Q: A tyrosine sits on a loop of the target, amid a site made largely of strands. The target is a DUF1934 domain-containing protein from an Oscillospiraceae bacterium, possibly just one domain, and the binder is an 87-residue minibinder.

Target: MKDNAIISLKTLQNIEGESEVNEIELKTKGTFAQKNGKFYIIYEESELTGFEDTTTTIKVTDDMVSMTRSGKFNSRMVFKCGQKRLCSYETPYGVIPVAVNPTRLESKLSEDGGQVNIEYTLDIDNSEYLRNRLNLTVEKTVG

Starting binder: MSRREELRELLREAFRKAREAAEEAAEAGGYRVSQAAQYVPLAYLQSGRPLSEILEDVDRALERAREVARRRPDSSGDYEVRFRSRR

How do they meet?

A: All structures and outcomes here are computed predictions, untested by experiment. The binder's second helix meets that tyrosine, the target's Tyr93. Its first helix lies against the target's Ile15 and Leu130, and its strand pairs with a target strand. Each variant is compared with the parent, the best design so far.

Q: Does changing the binder's valine 40 to isoleucine leave binding unchanged?

A: No, predicted binding goes down, so the parent stays. Val40, in the second helix, rests against the target's Tyr93, whereas isoleucine finds no lasting contact. The extra carbon may fit poorly beside the ring.

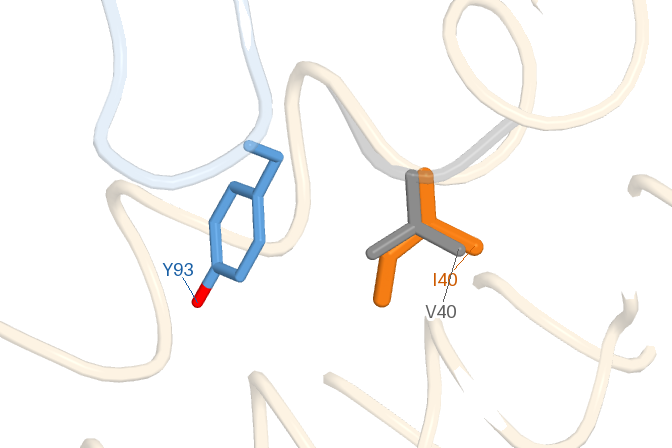
Valine 40 to isoleucine near the target's Tyr93, with the old side chain gray, the new one orange and target residues blue. Here and below, any dashes link polar atoms that lie close in one sampled model; some don't hold up in repeat predictions, and the text doesn't count them.

Q: What do glutamine 46 to serine and serine 85 to alanine do to affinity?

A: They raise predicted affinity, and this variant becomes the parent. Position 46, in the second helix, touches the target's Pro97 before and after. On the strand, Ala85 gives up serine's hydrogen bond to the target's Glu20. These contacts don't explain the gain, and neither change can take sole credit.

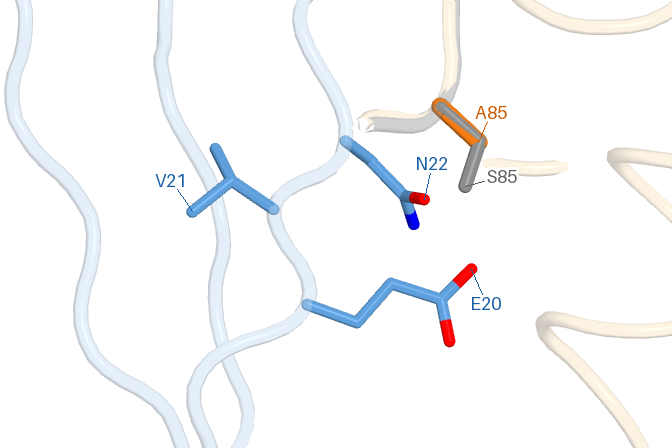
Serine 85 to alanine beside the target's Glu20, Val21 and Asn22.

Q: Do phenylalanine 15 to isoleucine, leucine 42 to methionine and glutamate 80 to phenylalanine favour binding or disfavour it?

A: They strongly disfavour predicted binding and are dropped. In the first helix, position 15 keeps the target's Ile15 but loses Leu130. In the second, Met42 trades the target's Tyr129 for Ile96, while Phe80 preserves the strand pairing. Losing the ring at 15 may thin the hydrophobic contact, though no change is isolated.

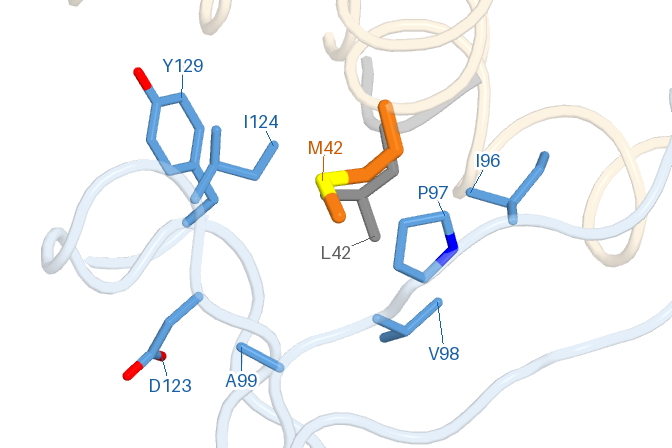
Leucine 42 to methionine among the target's Ile96, Val98, Ile124 and Tyr129.

Q: Do arginine 72 to histidine, glutamate 80 to isoleucine and valine 81 to glycine bring about stronger binding than the parent's?

A: Yes, stronger binding is predicted, making this the new parent. In a loop, His72 replaces a salt bridge to the target's Glu47 with a hydrogen bond. Ile80 keeps the backbone pairing with the target's Lys27 and adds contact with Glu25, while Gly81 loses Leu48. Removing a negative charge near Glu25 may help, but the gain belongs to the set.

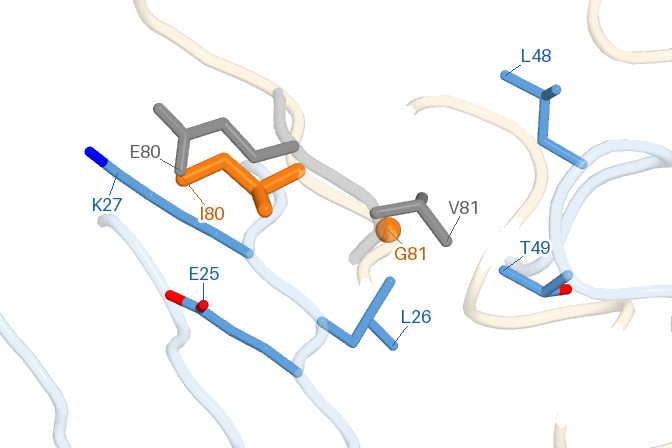
Glutamate 80 to isoleucine and valine 81 to glycine near the target's Glu25, Lys27 and Leu48.

Q: Is binding impaired by phenylalanine 83 to tyrosine?

A: No, predicted binding is about the same, and the parent stays. Either ring on the binder's strand lies against the target's Asn22 and Ile24, so the hydroxyl seems to add little.

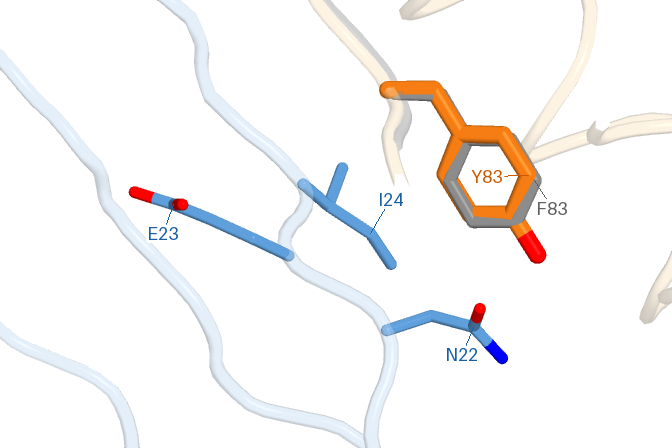
Phenylalanine 83 to tyrosine beside the target's Asn22, Glu23 and Ile24.

Q: If we introduced leucine 11 to isoleucine, should we expect the binder to improve?

A: No, expect a decline, so Leu11 stays. Both residues reach the target's Ile15 and Tyr129 from the first helix, though elsewhere the binder's Gln35 loses the target's Phe51. Isoleucine branches closer to the backbone, which may suit this helix less well.

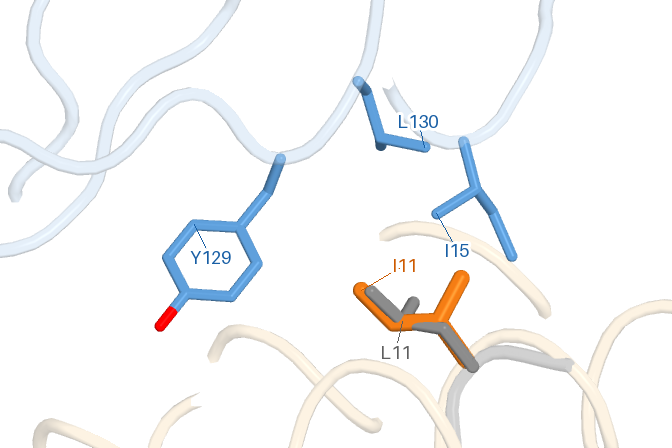
Leucine 11 to isoleucine near the target's Ile15, Tyr129 and Leu130.

Q: Do phenylalanine 15 to tyrosine, arginine 32 to tyrosine and arginine 71 to glutamine leave binding unchanged?

A: No, predicted binding falls sharply, and the parent stays. Tyr15 adds a hydrogen bond to the target's Gln13. Tyr32, in the second helix, loses arginine's bond to the target's Glu47 backbone, while Gln71, in the third, loses a salt bridge to the same residue. Loosening the hold on this acidic loop is a plausible cause.

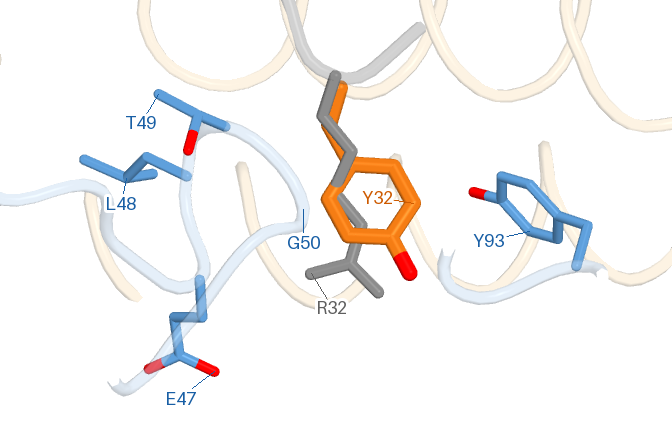
Arginine 32 to tyrosine beside the target's Glu47, Leu48, Thr49 and Gly50.

Q: What does glutamine 38 to histidine do to affinity?

A: It lowers predicted affinity, so Gln38 stays in the second helix. Histidine still hydrogen-bonds to the target's Gln13 but loses Leu130. The flexible glutamine may serve both neighbours better than a rigid ring.

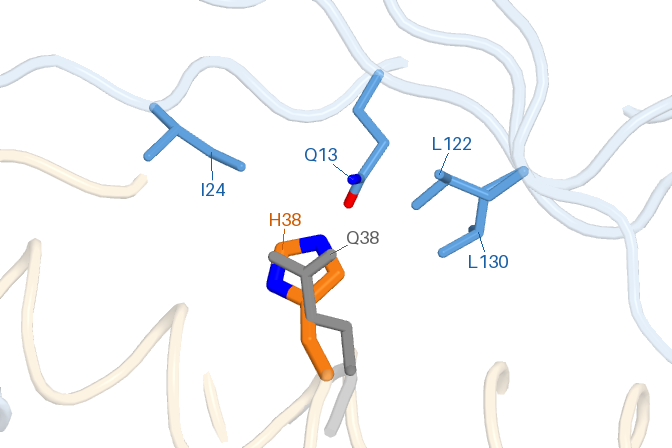
Glutamine 38 to histidine near the target's Gln13 and Leu130.

Q: Does leucine 7 to arginine favour binding or disfavour it?

A: It heavily disfavours predicted binding and is dropped. Leu7, in the first helix, sits against the target's Tyr129. Arginine instead forms a salt bridge with the target's Asp125, and the binder shifts, its Arg4 losing the target's Ser127 and Tyr129. The charge pair apparently cannot replace the hydrophobic fit.

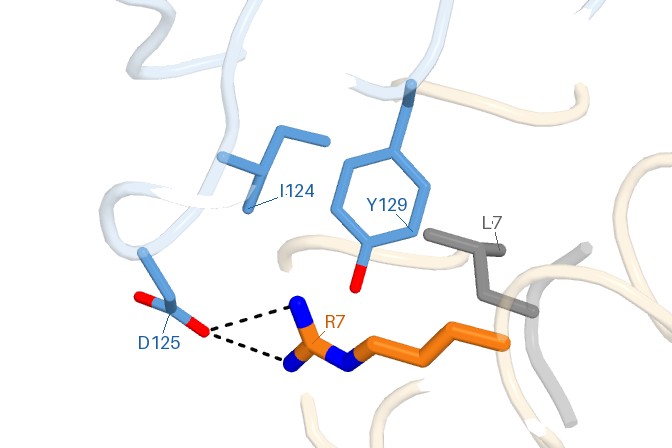
Leucine 7 to arginine near the target's Ile124, Asp125 and Tyr129.

Q: Does alanine 36 to leucine bring about stronger binding than the parent's?

A: No, predicted binding weakens greatly, so Ala36 stays. Both residues touch the target's Tyr93 from the second helix. The contacts say little about why, but there may be too little room for leucine.

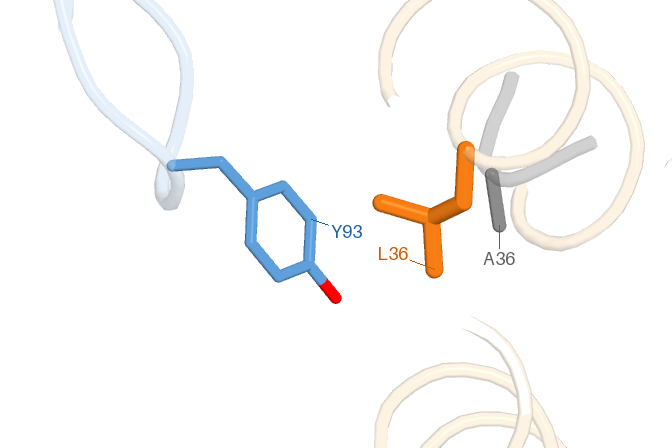
Alanine 36 to leucine beside the target's Tyr93.

Q: Is binding impaired by arginine 32 to glutamate and arginine 82 to lysine?

A: Yes, severely in the prediction, and the parent stays. Glu32 bonds to the target's Gly50 backbone in place of Glu47's and brings negative charge to an acidic region. Lys82 loses both the backbone pairing and the salt bridge with the target's Glu25. Either change could be costly.

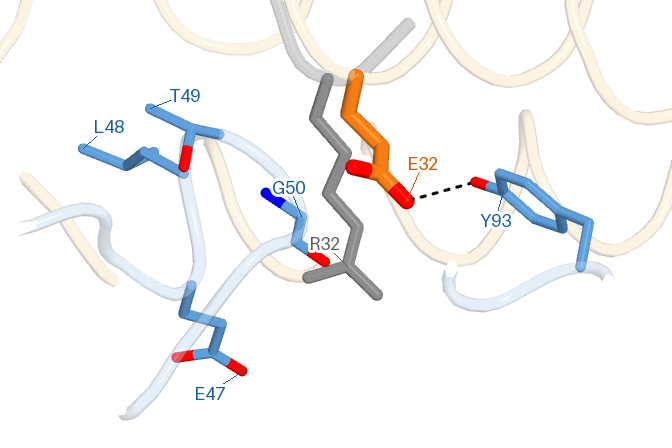
Arginine 32 to glutamate beside the target's Glu47, Thr49 and Gly50.

Q: If we introduced arginine 8 to leucine, tyrosine 39 to threonine and tyrosine 79 to glutamine, should we expect improvement?

A: No, expect a steep decline, so the parent stays. In the first helix, Leu8 loses bonds to the target's Glu18 and Glu16 backbone. In the second, Thr39 loses the target's Tyr89. Gln79, just before the strand, exchanges the target's Leu26 and Leu48 for hydrogen bonds with Thr28, Ser46 and the Glu44 backbone. The new polar contacts seem insufficient to offset the combined losses.

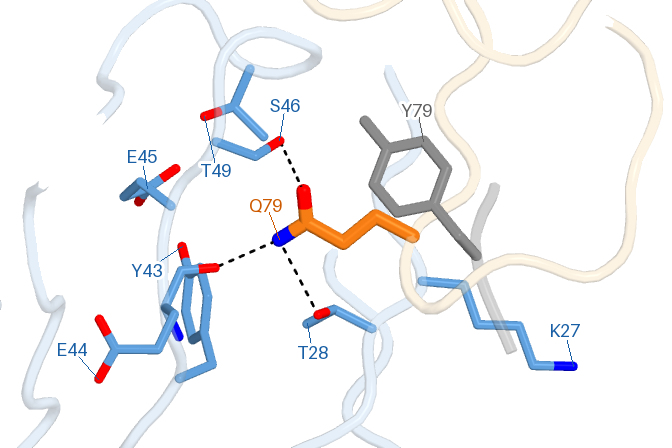
Tyrosine 79 to glutamine near the target's Thr28, Glu44 and Ser46.

Q: Does arginine 19 to lysine leave binding unchanged?

A: No, predicted binding goes down, so Arg19 stays in the first helix. Lysine retains the salt bridge to the target's Glu20 and the hydrogen bond to Asn22, so these contacts don't explain it. Arginine's broader charged tip may engage them better.

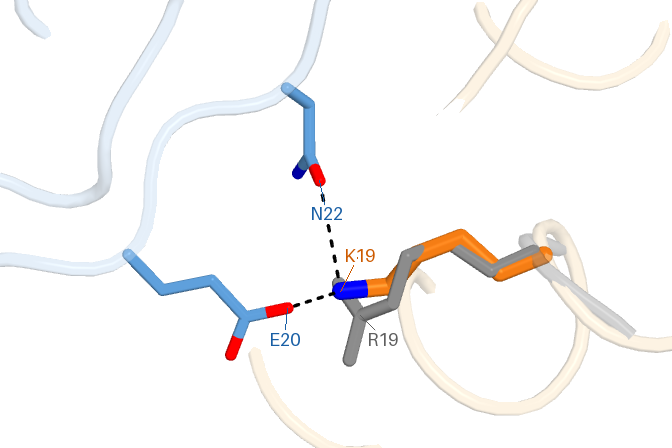
Arginine 19 to lysine beside the target's Glu20 and Asn22.

Q: What do alanine 28 to leucine, glycine 81 to histidine and phenylalanine 83 to glutamine do to affinity?

A: They lower predicted affinity substantially and are dropped. In the second helix, Ala28 grazes the target's Leu48, whereas Leu28 has no stable partner. His81 reaches the target's Leu26, Leu48 and Thr49, but Gln83 only brushes Asn22 and Ile24. Crowding at 81 or losing the ring at 83 could be responsible.

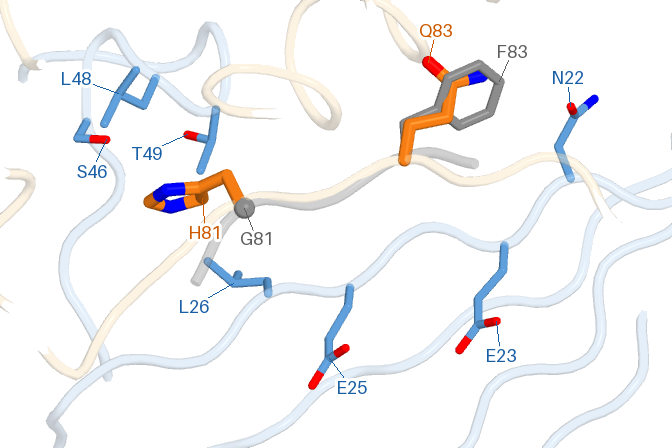
Glycine 81 to histidine and phenylalanine 83 to glutamine near the target's Asn22, Leu26, Leu48 and Thr49.

Q: Do arginine 8 to tyrosine, arginine 12 to tyrosine and arginine 19 to threonine favour binding or disfavour it?

A: They strongly disfavour predicted binding, and the parent stays. Both tyrosines retain some contact but lose salt bridges to the target's Glu18, and Thr19 loses the bonds to Glu20 and Asn22. This acidic loop probably prefers a positively charged first helix.

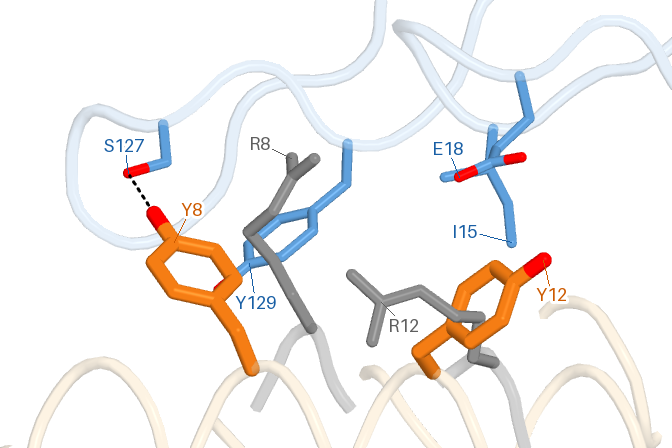
Arginine 8 to tyrosine and arginine 12 to tyrosine near the target's Ile15, Glu18 and Tyr129, with the old binder overlaid on the new pose.

Q: Does tyrosine 39 to aspartate bring about stronger binding than the parent's?

A: Yes, stronger binding is predicted, and this becomes the parent. Tyr39 touches the target's Tyr89, Thr91 and Ile96. Aspartate trades Ile96 for Tyr93 and hydrogen-bonds to Tyr89, as the binder's Gln38 now does too. A short hydrogen-bond acceptor may suit this tyrosine-lined spot better than another ring.

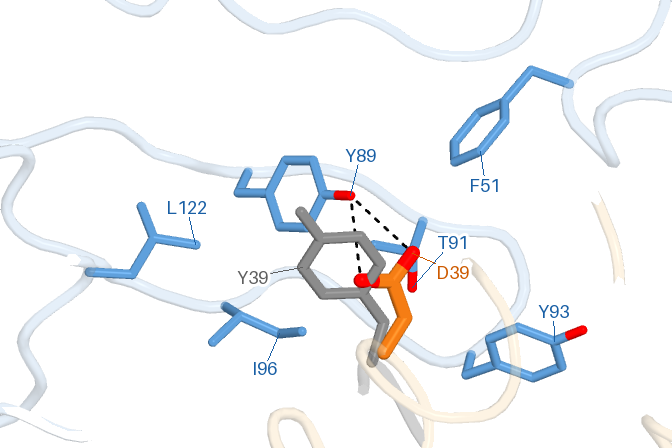
Tyrosine 39 to aspartate among the target's Tyr89, Thr91, Tyr93 and Ile96.

Q: Which design is best overall?

A: That last variant, predicted to be far better than the start. It carries Asp39, Ser46, His72, Ile80, Gly81 and Ala85.

Final binder: MSRREELRELLREAFRKAREAAEEAAEAGGYRVSQAAQDVPLAYLSSGRPLSEILEDVDRALERAREVARRHPDSSGDYIGRFRARR

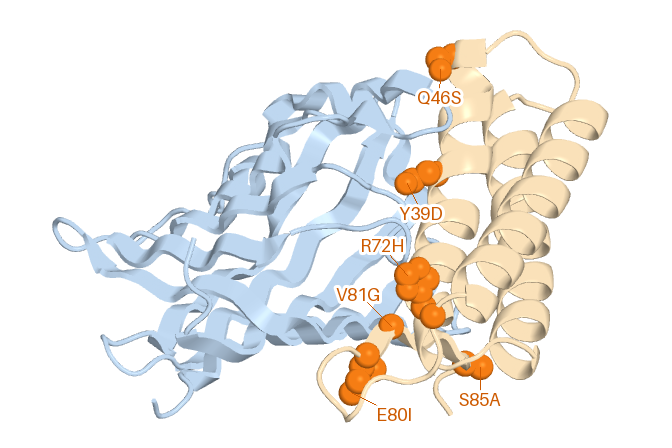
The final complex, with the target pale blue, the binder pale orange and side chains that differ from the start as orange spheres.

Q: What does this target want from a binder?

A: The predictions favour compact binder residues around the target's Tyr93, namely Ala36 and Val40, with Asp39 bonding to the target's Tyr89. They favour the binder's Leu7, Leu11 and probably Phe15 against the target's hydrophobic patch of Ile15, Tyr129 and Leu130, with the binder's Gln38 spanning the target's Gln13 and Leu130.

Arginines at binder positions 8, 12, 19, 32, 71 and 82 appear to suit the target's glutamates, though only 19 is varied alone. The binder's strand should keep its backbone pairing, with either phenylalanine or tyrosine at 83. The predictions argue against extra bulk at 36 or 40, arginine at 7, stripping away the positive charges, and assuming that similar side chains are interchangeable.